# Fitting a helical minibinder to a Triparma PAS domain protein

The surface covered by the binder lay on a PAS domain-containing protein from Triparma, of which the sequence shown may be a single domain. It combined short stretches of helix with exposed loops, and mixed several lysines with polar residues and a few hydrophobic side chains. The binder was an 85-residue miniprotein with three helices.

Target sequence: MGEPIKKWTPRDILNAELPPHYPACPSDWSDVHPDSITPLSEVYENICDDDVALFNQIRRPKGAWLISVSSDLTHKIITASNKFVTDMGYNDGELIGHNCKKLQNGVMQKDGEWNSIENKKLTDAFKTSSDVNVRLLNFKGDGRPFGNSLTILVLRDKDGSPLYHLGVIKVVAPPVSPSLSSDGNKRSTSSSEESTAKKPKKK

Starting binder: SKMEEIKRLSKELLDIAMDIVYLLDFLKDSGGDPDDELERKTAKEVKKLLKEYKKVAKKLEKVGKDNKEAMEFIEFLTEAIKKRM

This is the structural model for those sequences.
Amino acid sequence: MGEPIKKWTPRDILNAELPPHYPACPSDWSDVHPDSITPLSEVYENICDDDVALFNQIRRPKGAWLISVSSDLTHKIITASNKFVTDMGYNDGELIGHNCKKLQNGVMQKDGEWNSIENKKLTDAFKTSSDVNVRLLNFKGDGRPFGNSLTILVLRDKDGSPLYHLGVIKVVAPPVSPSLSSDGNKRSTSSSEESTAKKPKKK
Amino acid sequence: SKMEEIKRLSKELLDIAMDIVYLLDFLKDSGGDPDDELERKTAKEVKKLLKEYKKVAKKLEKVGKDNKEAMEFIEFLTEAIKKRM
Repeated sequence: MGEPIKKWTPRDILNAELPPHYPACPSDWSDVHPDSITPLSEVYENICDDDVALFNQIRRPKGAWLISVSSDLTHKIITASNKFVTDMGYNDGELIGHNCKKLQNGVMQKDGEWNSIENKKLTDAFKTSSDVNVRLLNFKGDGRPFGNSLTILVLRDKDGSPLYHLGVIKVVAPPVSPSLSSDGNKRSTSSSEESTAKKPKKK
Repeated sequence: SKMEEIKRLSKELLDIAMDIVYLLDFLKDSGGDPDDELERKTAKEVKKLLKEYKKVAKKLEKVGKDNKEAMEFIEFLTEAIKKRM
């Protein structure tokens, strides 16, 4: 394996950040948020054994993850971890059942601004059913910006067909926010609209 | 109450608008290839959601016609959709 100097796949990136290996118990659902629509046991029944093993590894630190159905064009969150819901700081019912692009402040976002290159990568990956890693400017429920190192893995059935997208979120330092640096376009204008200029997209 | 109905319809309208915006942004990022099956399915879903959006917007206009915030909210969401089309 690995003769070239290491082209890191999205799975390699995740593995580099996981704690030391030990087996996760498949019946330990304590990291799953109770508002989840689809039980995690159903996801596990449907995906192939290799993806079960990977998901167990990803869940060991009880971090922030979410699941959507690959064939759902709007990619609504059907299952998520407690950590995801808590860390994002939105109100009950605002994340599960919606798509993750809400974290980019989607309706308020001006087209193509902060995350356009990364959103293009996400779109291309969705069209090809490929794993992908992107870095997005996102916003918590209270408006604070953060960097989202988002990895999307395609979880596949036992025949290799895509079933789910697993999103794994790592909170990192936010990128430079260009709208904050340019908000002085009119110095006498003291406020308004600053929040509408801060728009990342995430999928 | 009337105000409760305005709130309920506003939330429903926002949810539909977010789905429409999501799919329109996907189509823009995809480049509009008419031979791509996924793009065709997505475009069909947008048309379905636009019909639903219009129905809910009409209901909200009827209930909220004397409520400036509701009328401005409808206009805001409609403009966000139009910008992406």

All structures and outcomes described here were computed by structure prediction, and none was tested at the bench. Every replacement was made in the binder. Each mutant was compared with the parent, meaning the best design up to that point, and only an improvement was carried forward.

## 1. p.Asp25Glu

Asp25, in the binder's first helix, formed a salt bridge with target Lys101 while lying near the like charge of target Asp111. Lengthening it to glutamate was computed to be unfavorable. Glu25 kept the bridge and escaped the close approach to Asp111, and binder Val21 gained contact with target Val107, so the contacts did not explain the decline.

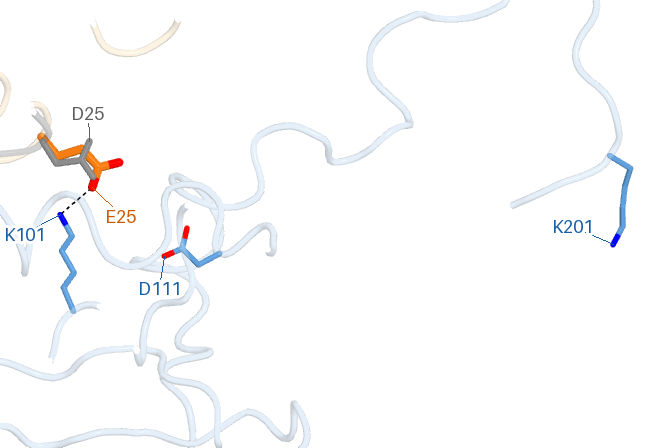
The p.Asp25Glu site with target Lys101 and Asp111, showing the old side chain in gray, the new one in orange and target residues in blue. Here and below, any dashes link polar atoms that lie close in one sampled model; the text follows the consensus of the predictions, so the two can differ.

## 2. p.Asp15Tyr/p.Phe26Thr

Both positions lay in the first helix, where Asp15 grazed target His98 and Phe26 rested against target Thr123 and Lys127. The pair was predicted to weaken binding severely, and no reliable placement of the binder emerged. Trading a broad ring for a small, branched threonine may have removed important packing, although the tyrosine could also have contributed.

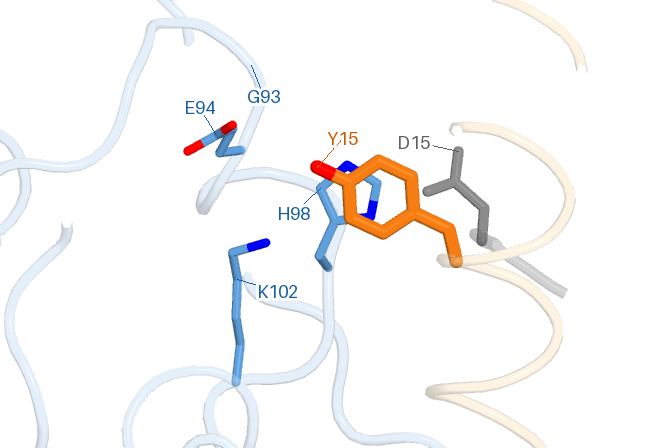
The p.Asp15Tyr site with target Glu94, His98 and Lys102.

## 3. p.Asp29Gln

Further along that helix, Asp29 made a backbone hydrogen bond with target Lys120 and touched target Thr123. Glutamine here was predicted to be deleterious. It preserved both interactions, reached target Asn119 and added a hydrogen bond to Thr123. Nothing in those contacts accounted for the result, a reminder that a busier interface need not be a better one.

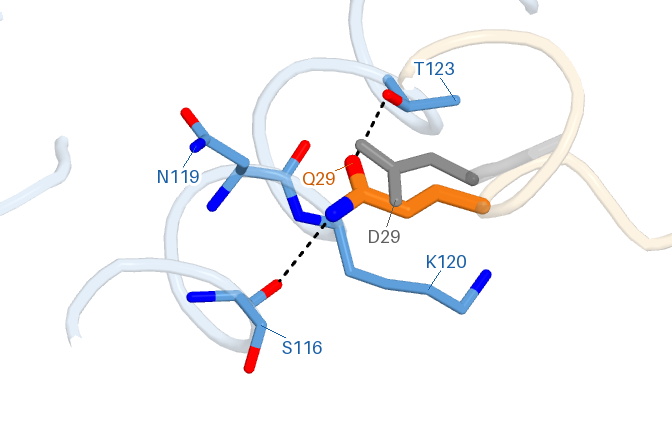
The p.Asp29Gln site with target Asn119, Lys120 and Thr123.

## 4. p.Arg84Met

Near the end of the third helix, Arg84 hydrogen-bonded to the backbone of target Gly106 and Gln109. The methionine mutant was inferior by the score. Met84 had no lasting contact with the target, though binder Asp29 gained a hydrogen bond to target Thr123. Methionine has much of arginine's reach but lacks its hydrogen-bond donors, which this loop probably needed.

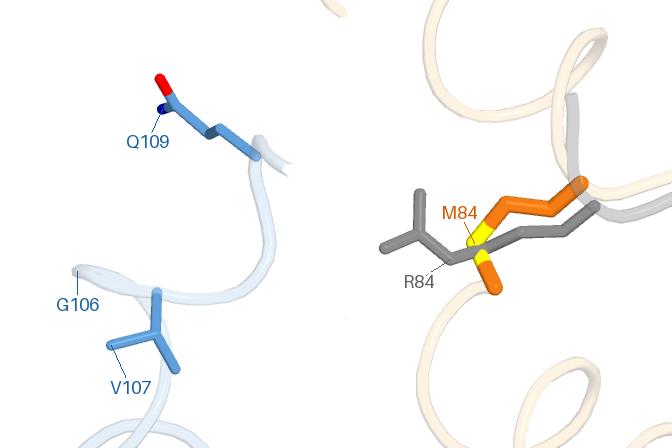
The p.Arg84Met site with target Gly106, Val107 and Gln109.

## 5. p.Asp25Lys

This replacement reversed the charge of Asp25, the salt-bridge partner of target Lys101 and a neighbor of target Asp111. It was computed to be strongly unfavorable, leaving the binding arrangement uncertain. A long, positive side chain beside Lys101 may have cost more in repulsion and crowding than Asp111 could repay.

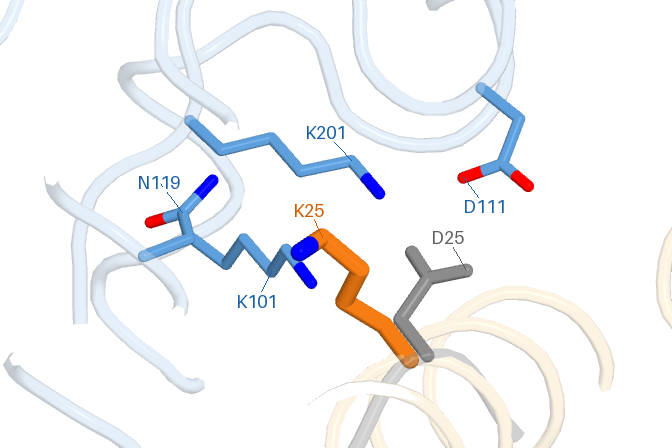
The p.Asp25Lys mutant overlaid on the parent's pose, with target Lys101, Asp111 and Asn119.

## 6. p.Tyr22Thr

Tyr22, in the first helix, lay against target Thr74, Asn99 and Lys101 and hydrogen-bonded to target His75. Threonine was predicted to weaken binding. It hydrogen-bonded to Asn99 and still touched Lys101, but no longer reached Thr74 or His75.

The binder also shifted. Its Met18 and Leu38 found new contacts, while three links were lost: Asp25 to target Lys101, Glu45 to target Leu73, and Arg84 to target Gln109. The large ring had probably helped to set the position of the whole binder.

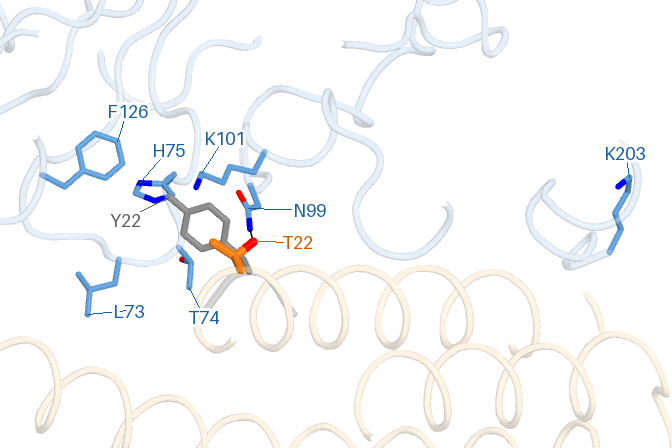
The p.Tyr22Thr site with target Thr74, His75, Asn99 and Lys101.

## 7. p.Arg84Ala

Here Arg84, which bonded to the target backbone at Gly106 and Gln109, was cut back to a methyl group. The replacement was predicted to be deleterious, and Ala84 made no persistent contact. Since a long and a short nonpolar side chain had both fallen short, the missing hydrogen bonds were the likeliest cause.

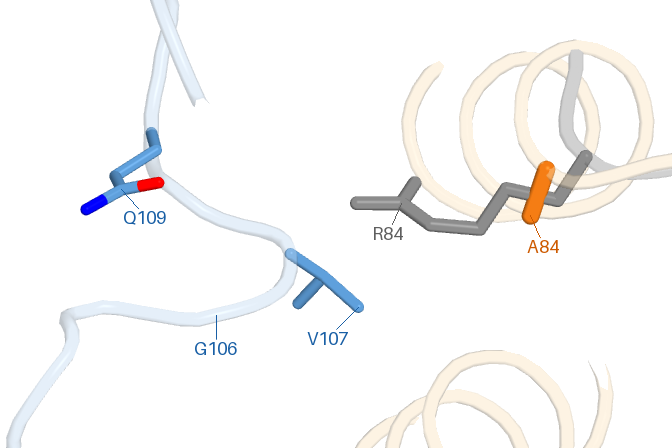
The p.Arg84Ala site with target Gly106, Val107 and Gln109.

## 8. p.Asp25Gly/p.Ser30Asp

In the parent's first helix, Asp25 paired with target Lys101 and Ser30 leaned on target Lys127. This mutant was far inferior by the score and could not be placed with confidence. Glycine tends to destabilize helices, and Asp30 added charge to an already acidic part of the binder. Either effect, or both, might have been responsible.

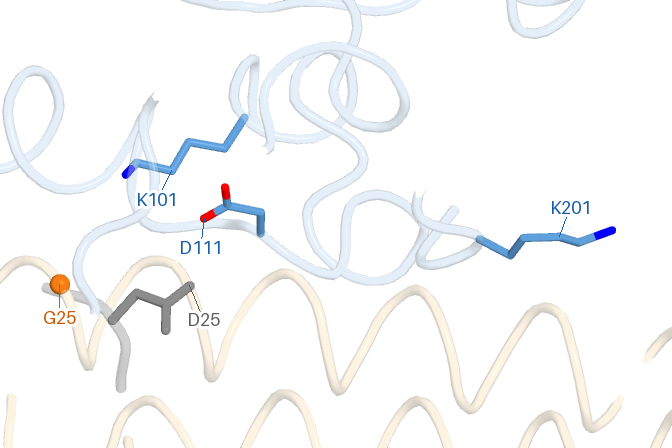
The p.Asp25Gly site with target Lys101 and Asp111.

## 9. p.Phe26Leu/p.Arg84Tyr

These replacements altered two separate contacts, that of Phe26 with target Thr123 and Lys127 and that of Arg84 with the backbone of target Gly106 and Gln109. Together they were computed to be highly unfavorable, with no dependable model of the complex. Leucine offers less surface than phenylalanine, and tyrosine cannot reproduce arginine's array of donors, so both contacts may have suffered.

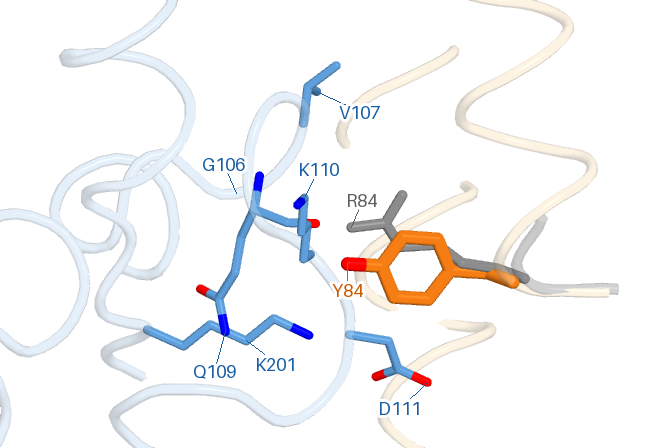
The p.Arg84Tyr site overlaid on the parent's pose, with target Gly106, Val107 and Gln109.

## 10. p.Phe26Ser/p.Lys41Val

Phe26 covered target Thr123 and Lys127, whereas Lys41, in the second helix, only brushed target Leu73. Binding was predicted to weaken sharply, and the binder's position was unresolved. All three mutants lacking Phe26 had now behaved this way. That pointed to the ring, although each carried a second replacement and none tested it alone.

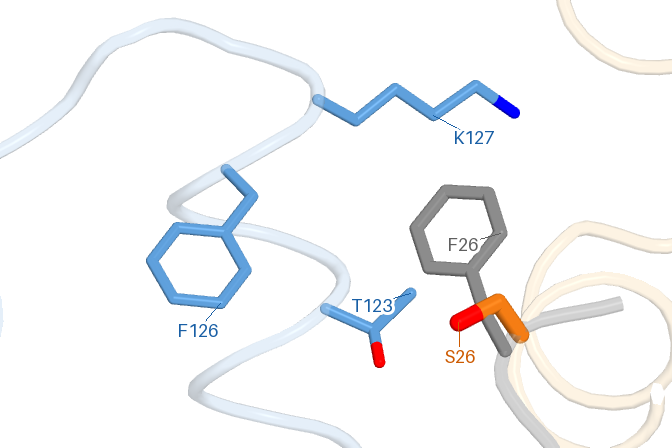
The p.Phe26Ser site with target Thr123, Phe126 and Lys127.

## 11. p.Met18Phe

Met18, in the first helix, made a nonpolar contact with target Val107. Phenylalanine was predicted to be neutral, so the starting design remained the parent. The ring touched target Lys102 as well as Val107, and binder Val21 also met Val107. Extra hydrophobic bulk was apparently tolerated here without being rewarded.

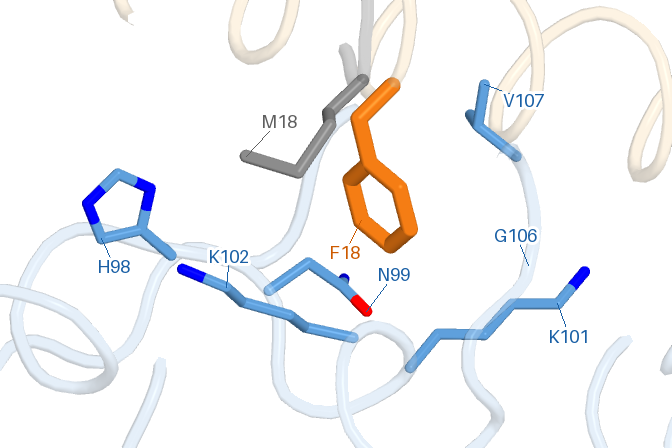
The p.Met18Phe site with target His98, Lys102 and Val107.

## 12. p.Phe76Tyr

From the third helix, binder Phe76 pressed against target Val107 and Met108. Adding a hydroxyl left predicted binding essentially unchanged, and the replacement was not kept. Tyr76 stayed on Met108 and hydrogen-bonded to its backbone, but left Val107, which binder Val21 now touched. Binder Arg84 lost its bond to target Gln109, so gains and losses may have canceled.

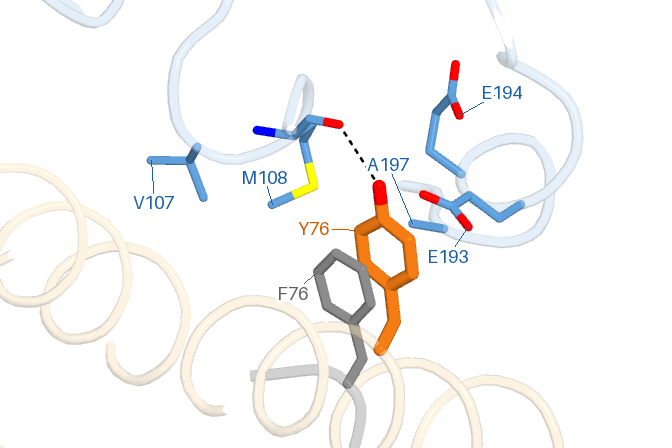
The p.Phe76Tyr site with target Val107 and Met108.

## 13. p.Leu14Glu/p.Asp29Asn

In the first helix, Leu14 had only a glancing contact with target Val107, while Asp29 touched target Thr123 and shared a backbone hydrogen bond with target Lys120. The combination was computed to be favorable and became the new parent.

Glu14 had no stable partner on the target. Asn29 retained the old interactions and also packed against Lys120, while binder Met18 and Val21 gained contacts with target Gly106 and Val107, respectively. Asparagine, shorter than the glutamine tried earlier, may have fitted better, but the benefit could not be assigned to either replacement alone.

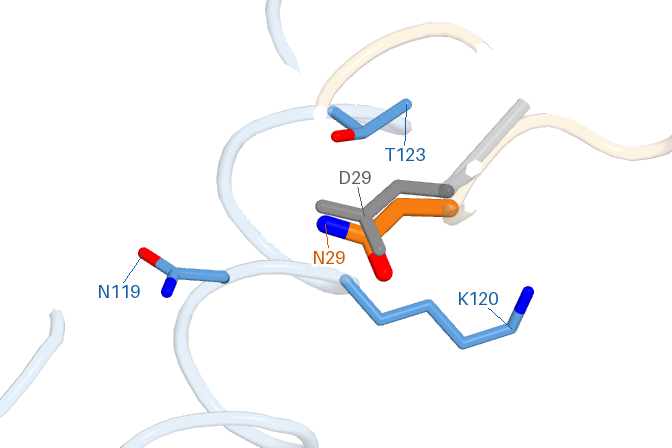
The p.Asp29Asn site with target Asn119, Lys120 and Thr123.

## 14. p.Asp15Glu/p.Leu23Phe

In the new parent's first helix, Asp15 hydrogen-bonded to target His98, and Leu23 sat against target Leu73 and Thr74. Enlarging both was predicted to be severely deleterious, and no trustworthy pose resulted. A rigid ring may have been too bulky for the space beside Leu73, though the longer acid at position 15 could have shared the blame.

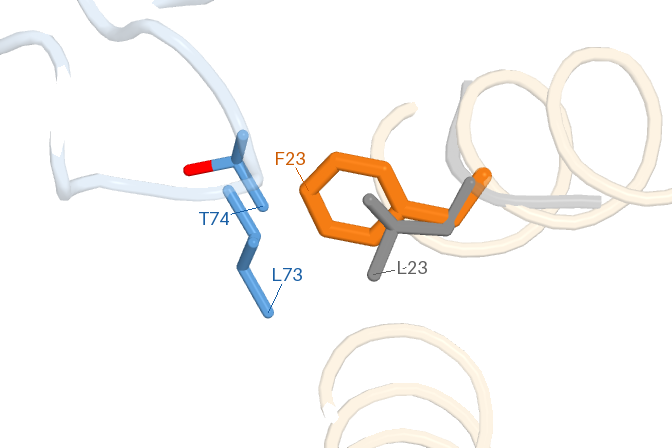
The p.Leu23Phe site overlaid on the parent's pose, with target Leu73 and Thr74.

## 15. p.Met18Glu

By this stage, Met18 touched target Lys101, Lys102, Gly106 and Val107. Glutamate was predicted to strengthen binding and was carried forward.

Glu18 formed a salt bridge with Lys102 and both packed against and hydrogen-bonded to target His98. Binder Asp15 gave up its own bond to His98, and binder Asp25 gained packing on Lys101. A carboxylate probably suited these histidine and lysine neighbors better than either methionine or phenylalanine had.

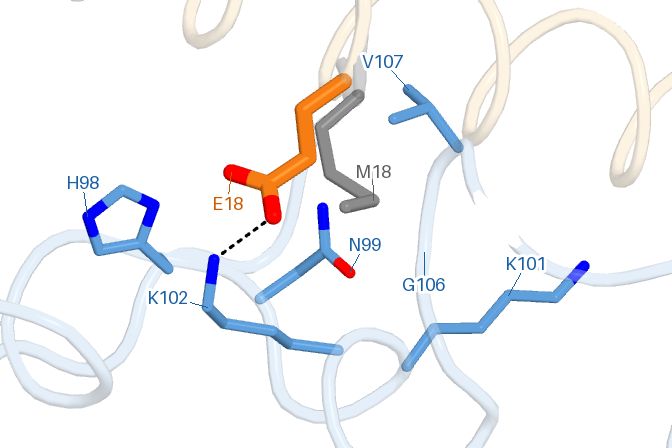
The p.Met18Glu site with target His98, Lys101, Lys102 and Val107.

## 16. p.Phe76Gln

Binder Phe76 still lay on target Val107 and Met108. The glutamine mutant was superior by the score and took over as the parent.

Gln76 touched only Met108, but binder Phe73 and Leu77 now packed on that methionine too, and binder Arg84 gained a hydrogen bond to the Val107 backbone. A slimmer, more flexible side chain may have let the third helix settle against the loop, as the bulky tyrosine had not.

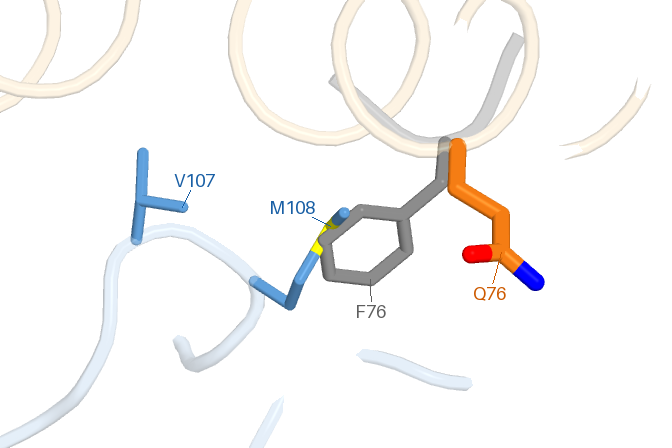
The p.Phe76Gln site with target Val107 and Met108.

## 17. p.Asp25Ala

Asp25 retained its salt bridge with target Lys101 and its proximity to target Asp111. Alanine was predicted to be neutral, and the parent was kept. Ala25 scarcely reached either residue. Losing an attraction and a repulsion together may have balanced out, suggesting that the bridge was dispensable, at least in this parent.

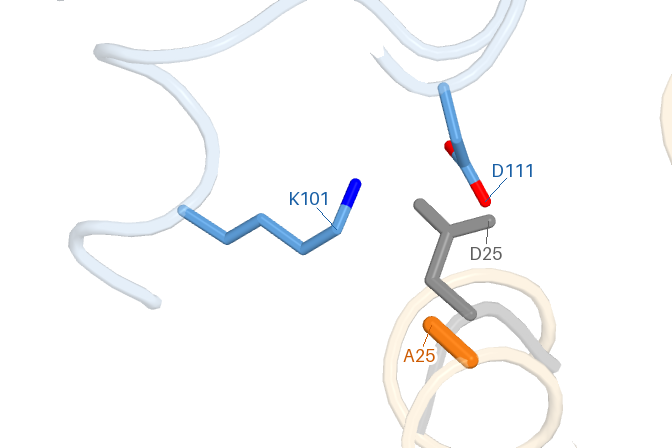
The p.Asp25Ala site with target Lys101 and Asp111.

## What the target wanted from a binder

The best design was mutant 16, which carried p.Leu14Glu/p.Met18Glu/p.Asp29Asn/p.Phe76Gln. It was computed to be far more favorable than the start, and its interface was modelled with confidence.

Final binder: SKMEEIKRLSKELEDIAEDIVYLLDFLKNSGGDPDDELERKTAKEVKKLLKEYKKVAKKLEKVGKDNKEAMEFIEQLTEAIKKRM

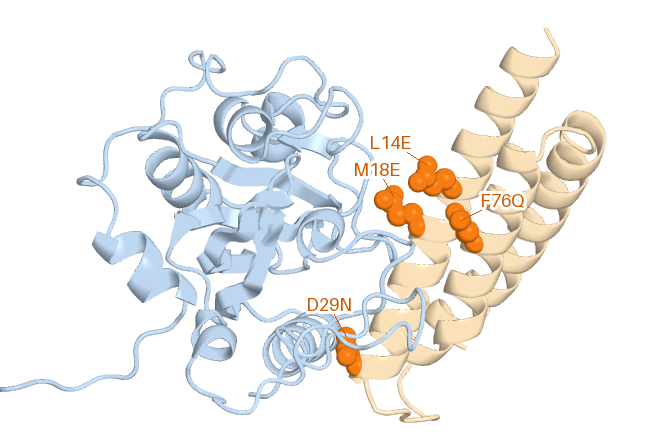
The final complex, with the target in pale blue, the binder in pale orange and the side chains that differ from the start as orange spheres.

The predictions favored a first helix with large rings at two positions: Tyr22 against target Thr74, His75, Asn99 and Lys101, and, on less direct evidence, Phe26 against target Thr123, Phe126 and Lys127. They favored glutamate at binder position 18, facing target His98 and Lys102, and supported Asn29 together with Glu14. On the third helix, they favored glutamine over a ring at 76, beside target Met108, and the hydrogen-bond donors of Arg84 for the adjoining loop backbone.

The final model also had salt bridges from binder Asp19 to target Lys76, binder Lys28 to target Asp111, and binder Asp36 and Glu39 to target Lys127, although none of these positions was varied.

Binder position 25 accepted aspartate or alanine, but the predictions argued against the longer glutamate and especially lysine. They also disfavored threonine at 22, glutamine at 29 and nonpolar side chains at 84. Shrinking Phe26, enlarging Leu23 and introducing Gly25 or Asp30 all called for caution, though each was tested only alongside another replacement.